The target is UDP-3-O-acyl-N-acetylglucosamine deacetylase from Acinetobacter baumannii, an enzyme of lipid A synthesis.

Target sequence, which may cover only part of the enzyme: MVKQRTLNRVVKASGIGLHSGQKVMINFIPHTVDGGIVFRRIDLDPPVDIPANALLIQEAFMCSNLVTGDIKVGTIEHVMSAIAGLGIDNLIVEVSASEVPIMDGSAGPFIYLLMQGGLCEQDAPKKFIKIFSVHDK

Starting minibinder, 63 residues: GVYYLKSREAYLLLKDVFKSSGDPDLQEIGEIYEELAENFDDLDEEDVEKAYEKIQKILDKIA

Modelled complex:
Amino acid sequence: MVKQRTLNRVVKASGIGLHSGQKVMINFIPHTVDGGIVFRRIDLDPPVDIPANALLIQEAFMCSNLVTGDIKVGTIEHVMSAIAGLGIDNLIVEVSASEVPIMDGSAGPFIYLLMQGGLCEQDAPKKFIKIFSVHDK
Amino acid sequence: GVYYLKSREAYLLLKDVFKSSGDPDLQEIGEIYEELAENFDDLDEEDVEKAYEKIQKILDKIA
């Protein structure tokens, strides 16, 4: 049986927003069993959470934006592919702007950052949702 | 729990992400995602669980 995982500890970093050119803070925070992946806009008062739904988590690196109402987080594809590829189920991702920092334009920096935090096994089985890939003829 | 597969396209992207690493252990994870993509049409729940067990063992080794 494969169990759910989160981080062992908080990891903090920063980079440059692709669209704004401004410094963006990004923090990775351990999260509870069944909490999923939640982006948190900490530059807003009060802060706003944008949960990635289960389908979005599995396909999220195929899309670049999370949106709830008028509030968004852009440039999520690389951090999401790192999270997905490392098998992380539960994580809070804090950002200080409407976008994830671009870093080098790949998932590599996020993979190394997340691994510096260490992976923590949680006392619940990993949950899988059946997803079918559909091709037009 | 609901059993699921990522799409074939998702596994191919994860393969590319991990195989492009300079770290041999991360490259090995990429190979596991490659196998999942190549065998996608024939995967069952047990195949996916075994793949994740292998991935987790690699991650625990380099932690």
């Amino acid at each position: 049986m494969v169990k759910q995982r989160t981080l062992n500890r908080v990891v903090k970093a920063s980079g440059i927003g692709l669209h704004s050119g401004q410094k963006v803070m990004i923090n990775f925070i351990p999260h509870t069993v069944d909490g999923g992946i939640v982006f948190r806009r900490i530059d807003l008062d009060p802060p706003v959470d944008i949960p990635a739904n289960a389908l979005l988590i599995q396909e999220a690196f195929m899309c670049s934006n999370l949106v709830t109402g008028d509030i968004k987080v852009g440039t999520i594809e690389h951090v999401m592919s790192a999270i997905a590829g490392l098998g992380i189920d539960n994580l809070i991702v804090e950002v200080s702007a409407s976008e994830v920092p671009i870093m080098d334009g790949s998932a590599g920096p996020f993979i190394y950052l997340l691994m510096q935090g260490g992976l923590c096994e949680q006392d619940a089985p990993k949950k899988f949702i059946k997803i079918f890939s559909v091709h037009d003829k | 729990g609901v059993y699921y597969l990522k799409s074939r396209e998702a596994y191919l992207l994860l393969k590319d992400v991990f195989k492009s690493s300079g770290d041999p252990d991360l490259q090995e994870i990429g190979e596991i995602y490659e196998e999942l993509a190549e065998n996608f049409d024939d995967l069952d729940e047990e195949d996916v669980e075994k793949a994740y067990e292998k991935i987790q063992k690699i991650l625990d080794k380099i932690a």

The site spans the target's helical residues F61, A84, G85, L86, I111 and M115, strand residues R5 and L119, and loops at V2 and K126 to I131. All structures and effects here are computed, and none has been confirmed by experiment. Each step mutates the parent, the best binder so far.

## Step 1

When R8->K/S21->N/I29->V is applied, binding should strengthen. Binder positions 8 and 21 make no lasting contact, and 29 still grazes target G85. Binder L5 gains packing on target K130, but the mutated residues' own contacts do not explain the improvement. All three mutations carry forward into the new parent.

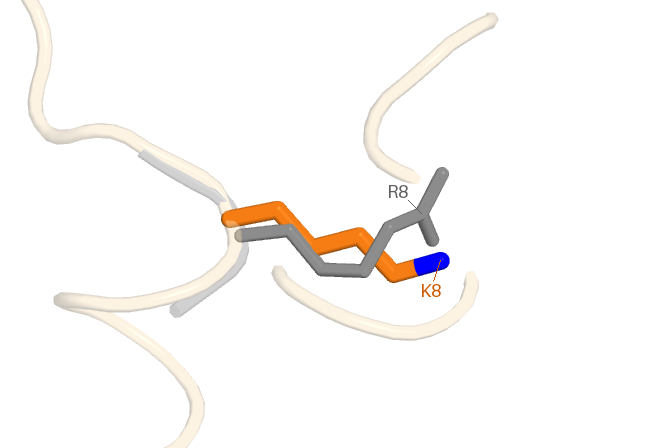
R8->K, old side chain gray and new orange, with no target residue (blue in close-ups) near enough to draw. Dashes in these pictures mark polar contacts in a single prediction; some don't hold up in repeat predictions, and the text doesn't count them.

## Step 2

The Y33->M/E49->A variant is predicted to bind far less strongly than the parent, and cannot be placed reliably. In the parent, Y33 on helix 2 hydrogen-bonds to the target's G85 backbone, while E49 rests on target V2 and F128. Methionine lacks the hydroxyl and alanine the reach, so either loss could matter.

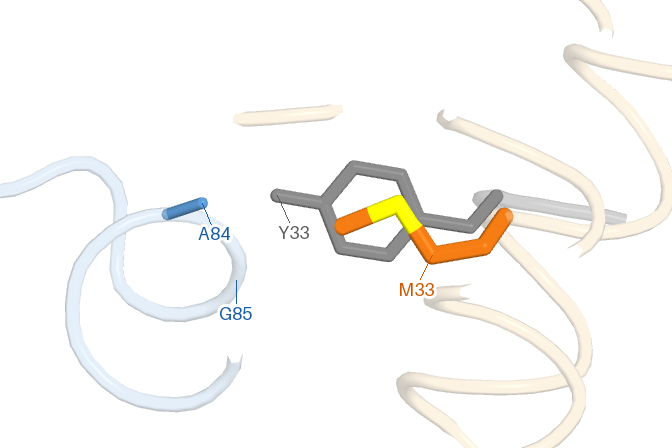
Y33->M beside target A84 and G85.

## Step 3

Next to the parent, L14->F/E45->Q/L59->Y is expected to bind far worse. On helix 1, binder F14 keeps target A84 and G85 but loses F61 and S81. On helix 3, Y59 trades target M115 for a hydrogen bond to the G85 backbone, while binder position 45 stays free. Rings may fit poorly where one or both leucines sit.

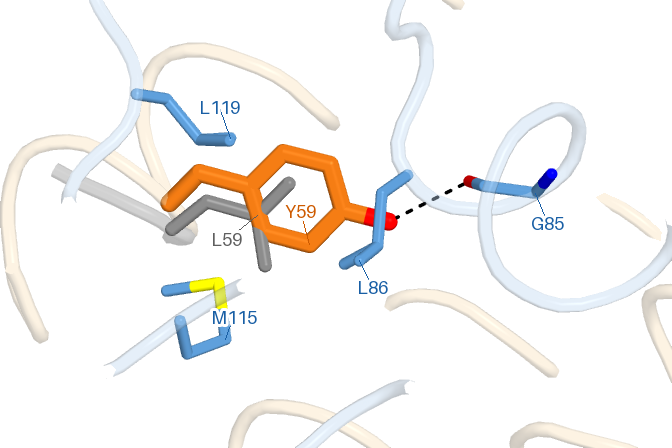
L59->Y with target G85, L86, M115 and L119.

## Step 4

Swap in E45->H/V48->T and the design should bind much like the parent. On helix 3, H45 newly reaches target F128, and T48, shaped like valine, keeps its contact with that ring. Binder L5 loses its packing on target K130. Neither mutation is kept.

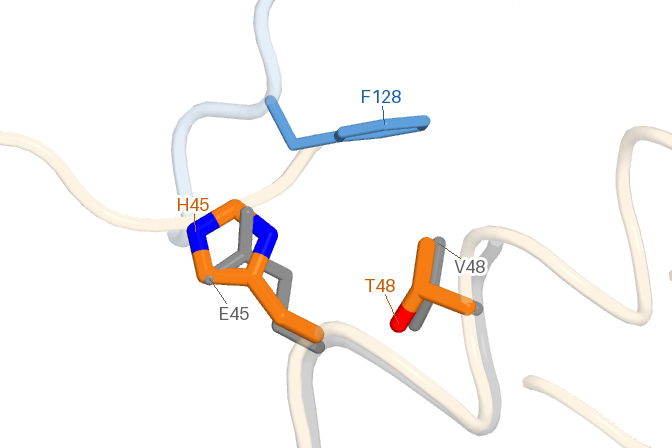
V48->T and E45->H beside target F128.

## Step 5

The expectation is that K6->L/S7->P/A63->Q leaves binding about unchanged. The binder's loop residue 6 moves from target F61 to I57, and proline removes S7's hydrogen bond to target Q58. Binder Q63 gains target G118 and L119, bonding to the latter's backbone. Gains and losses may cancel, and the parent stays.

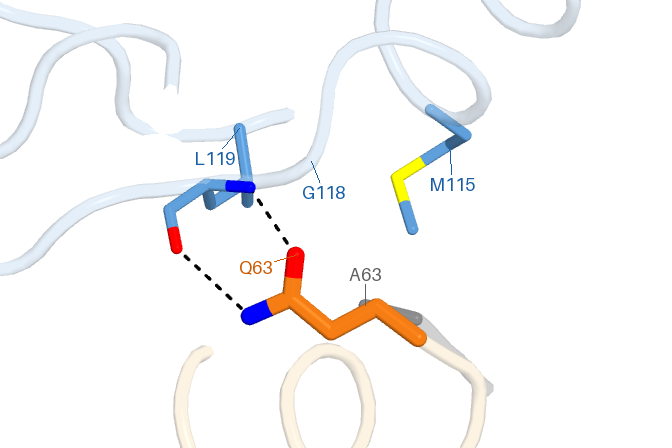
A63->Q with target M115, G118 and L119.

## Step 6

With L26->M/E45->Q applied, predicted binding persists essentially unchanged. L26 on helix 2 only brushes target I111, whereas the longer methionine lies against L86, I111 and M115. Binder position 45 remains unengaged. The extra hydrophobic contact brings no evident benefit, and the pair is dropped.

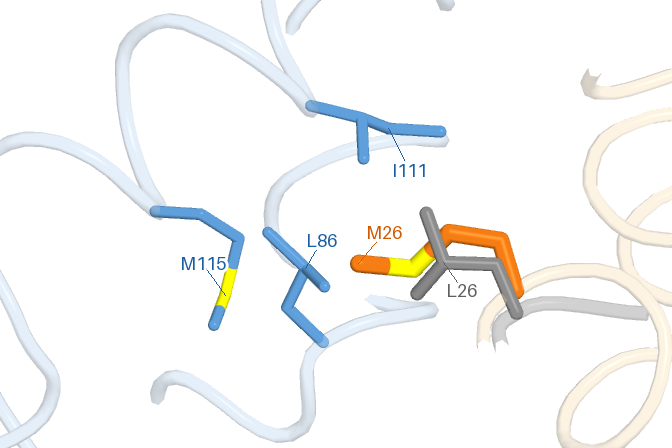
L26->M with target L86, I111 and M115.

## Step 7

For L5->R/E49->D/L59->N, computed binding is far weaker than the parent's, with no dependable placement. The parent's L59 sits among target L86, M115 and L119, probably poor company for polar asparagine. The mutations also put at risk binder L5's packing on target K130 and binder E49's on target V2 and F128.

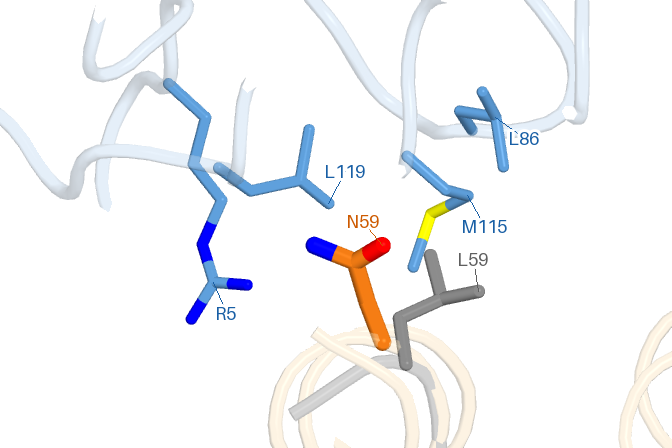
L59->N laid onto the parent's pose, with target R5, L86, M115 and L119.

## Step 8

Compared with the parent, Y4->R/L13->Y/Y33->F should bind far worse. Its position on the target is uncertain. Phenylalanine removes the binder hydroxyl that bonds to target G85, echoing step 2. However, binder Y4 pairs with the target's I129 backbone and binder L13 covers target F61, so any of the mutations could contribute.

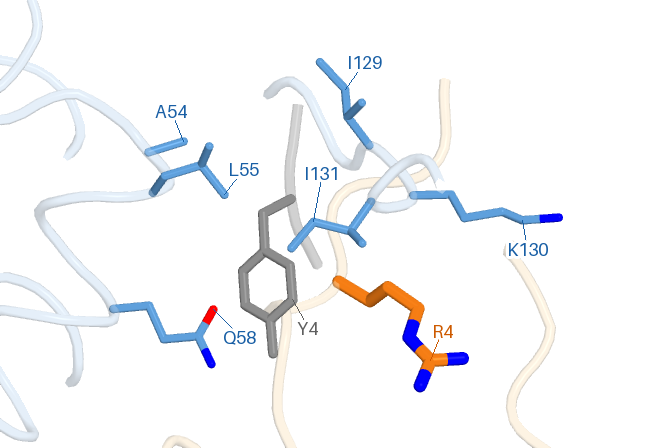
Y4->R laid onto the parent's pose, near target Q58 and I129 to I131.

## Step 9

Introduce F18->P/I62->Y and the design ends up a much weaker binder in the prediction. Binder F18 covers target G85, L86 and I111; proline scarcely reaches this patch and probably disturbs helix 1. The binder shifts, its L14 losing target S81 and G85. Binder Y62 retains target M115, making proline the likelier cause.

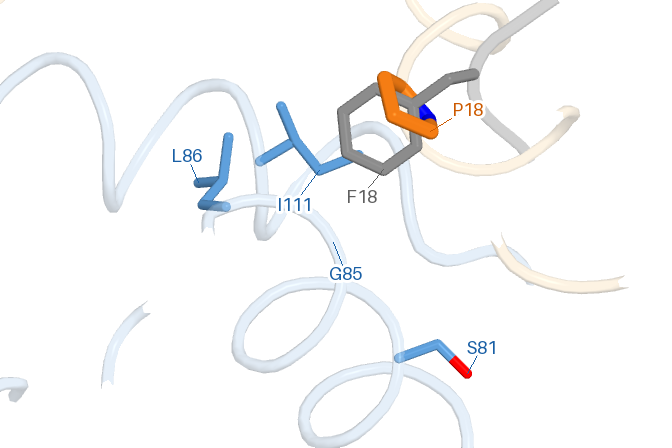
F18->P with target S81, G85, L86 and I111.

## Step 10

The prediction is that V17->I/I55->T weakens binding. Binder I17 settles on target A107, while its neighbor L14 loses target S81 and binder L5 loses target K130. T55, on helix 3, still skims target G85. Crowding along helix 1 or added polarity at 55 might be responsible.

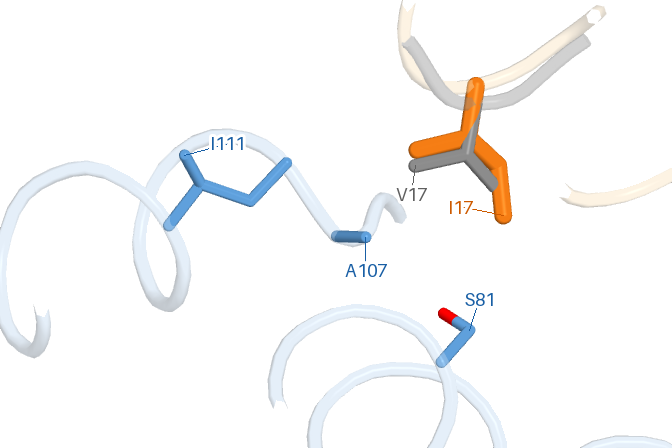
V17->I with target S81, A107 and I111.

## Step 11

When Y3->F/E45->S/D60->V is applied, binding should weaken. Valine abolishes binder D60's salt bridge to target R5. Binder residue 3 loosens from target I129 and loses its backbone bond to K130, while binder position 45 stays free. New hydrogen bonds from binder Q56 to target R5 and L86 apparently do not compensate.

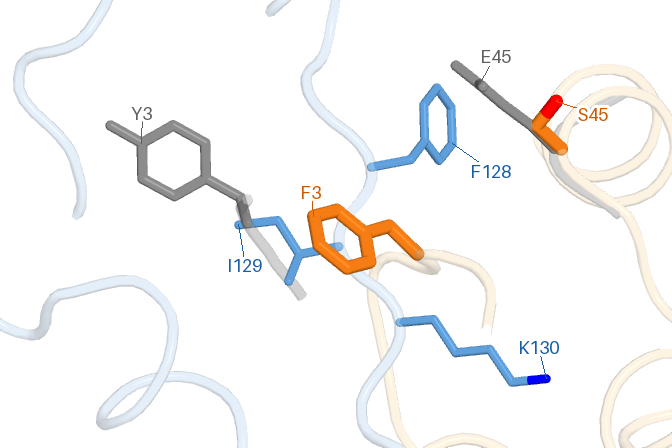
Y3->F and E45->S near target F128, I129 and K130, with the parent laid onto the new pose.

## Step 12

The L13->E/Y52->F variant is modelled as binding far less strongly than the parent. Binder E13 leaves target F61 for hydrogen bonds with H78 and the A107 backbone. Binder F52 gives up tyrosine's packing on target V2, K126 and F128, only brushing A84 and F128. The binder shifts, perhaps because a carboxylate suits the F61 surface poorly, though the lost hydroxyl may also matter.

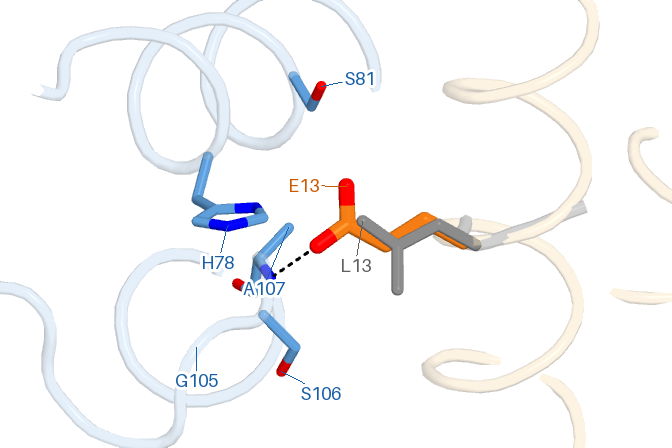
L13->E near target H78, S106 and A107, with the parent laid onto the new pose.

## Step 13

Next to the parent, L5->Y/E49->V is predicted to bind about equally well. Binder residue 5 exchanges its backbone bond to target I129 and packing on K130 for contact with F128. Binder V49 keeps target F128 but loses V2. Both positions seem to allow some variation, though neither mutation is kept.

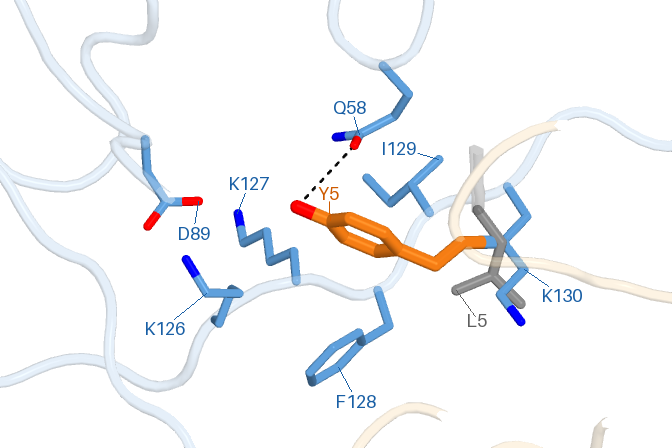
L5->Y beside the target's K126 to K130 loop.

## Step 14

Swap in Y3->R/L13->M/V17->R and expected binding falls sharply. Binder R3 lets go of target I129 and K130, while binder M13 keeps target F61 and adds M62. Where binder V17 made only glancing contact, arginine hydrogen-bonds to target H78 and S81. The lost loop contact, or the cost of partly burying a charge, may outweigh those bonds.

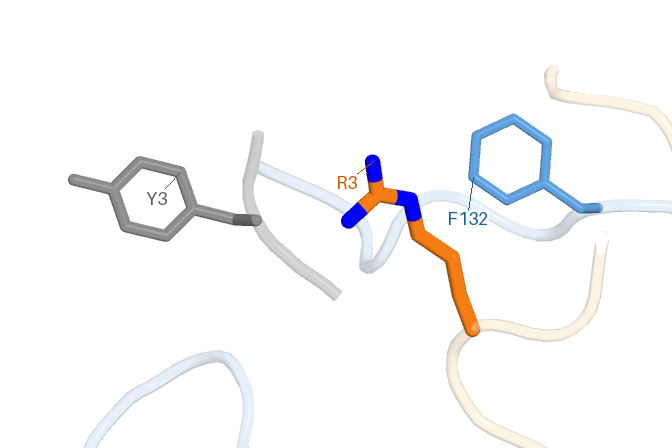
Y3->R near target F132, with the parent laid onto the new pose.

## Step 15

The forecast for Y52->E/L59->Q is much weaker binding, and no trustworthy arrangement emerges. Helix 3 loses both the ring lying on target V2, K126 and F128 and the leucine against L86, M115 and L119. Polar replacements plausibly cannot supply that nonpolar packing.

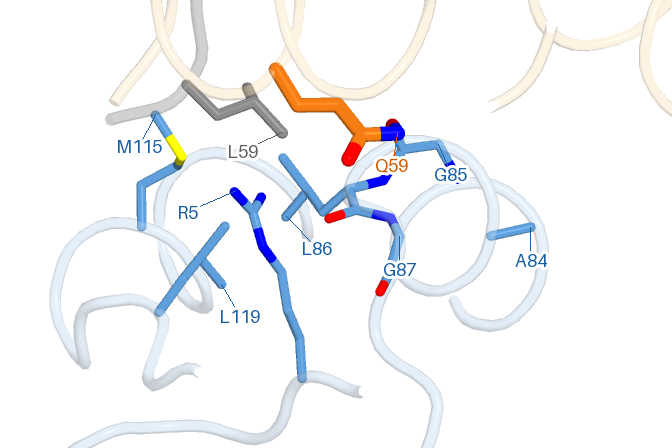
L59->Q with target residues including L86, M115 and L119.

## Step 16

With S7->P/K54->R/Q56->Y applied, binding should stay about the same. Binder Q56 merely rests on target R5; tyrosine adds V2, G87 and L119, with hydrogen bonds to K126 and the G87 backbone. Meanwhile binder residue 7 loses its bond to target Q58 and binder L5 loses target K130, possibly offsetting this. Binder position 54 remains off the interface. The parent stands.

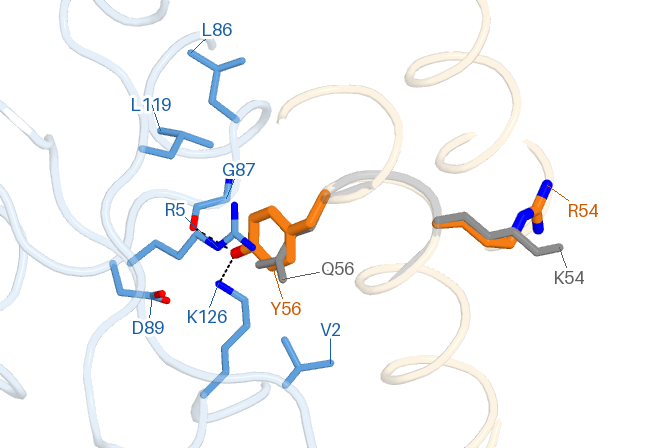
Q56->Y and K54->R with target V2, R5, G87, L119 and K126.

## Step 17

The G1->S/Q56->Y variant is predicted to bind more strongly than the parent, and replaces it. Binder Y56 again spreads over target V2, R5 and G87, bonding to K126 and the G87 backbone, while binder residue 1 stays free. Binder S7, retained this time, gains a backbone hydrogen bond to target E59, although binder D41 approaches the like charge of target D136. Tyrosine with an intact S7 is a plausible explanation, but no variant isolates it.

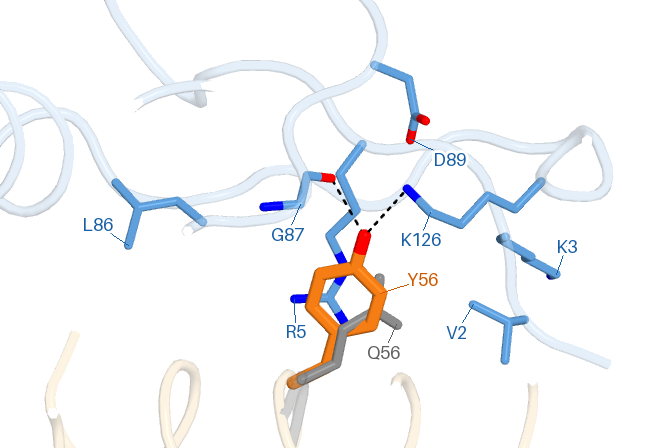
Q56->Y with target V2, R5, G87 and K126.

## What the target wants

The best design carries G1->S/R8->K/S21->N/I29->V/Q56->Y and is predicted to bind better than the start: SVYYLKSKEAYLLLKDVFKSNGDPDLQEVGEIYEELAENFDDLDEEDVEKAYEKIYKILDKIA

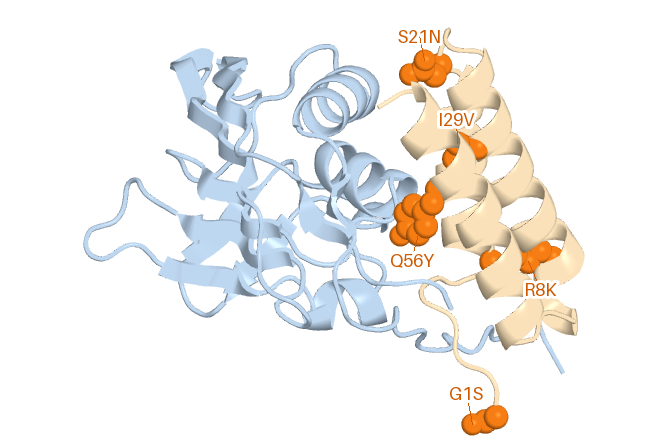
The final complex, target pale blue and binder pale orange, with side chains that differ from the start as orange spheres.

Since mutations came in groups, preferences at single positions are inferences. The predictions favor nonpolar binder residues on the target's helices: L13 and L14 on target F61, F18 over target G85, L86 and I111, and L59 beside target M115. They favor binder tyrosines at 33, bonding to the target's G85 backbone, and at 52 and 56, against target V2 and K126. The binder's residues 3 to 5 should follow target F128 to K130, with serine kept at 7 and an acid at 60 facing target R5.

Binder positions 26, 45, 48 and 63 appear tolerant. The predictions argue against proline at 18, charges at 3, 13, 17 or 52, rings at 14 or 59, amides at 59, and losing the hydroxyl at 33 or 52. New hydrogen bonds do not appear to make up for losing the central packing.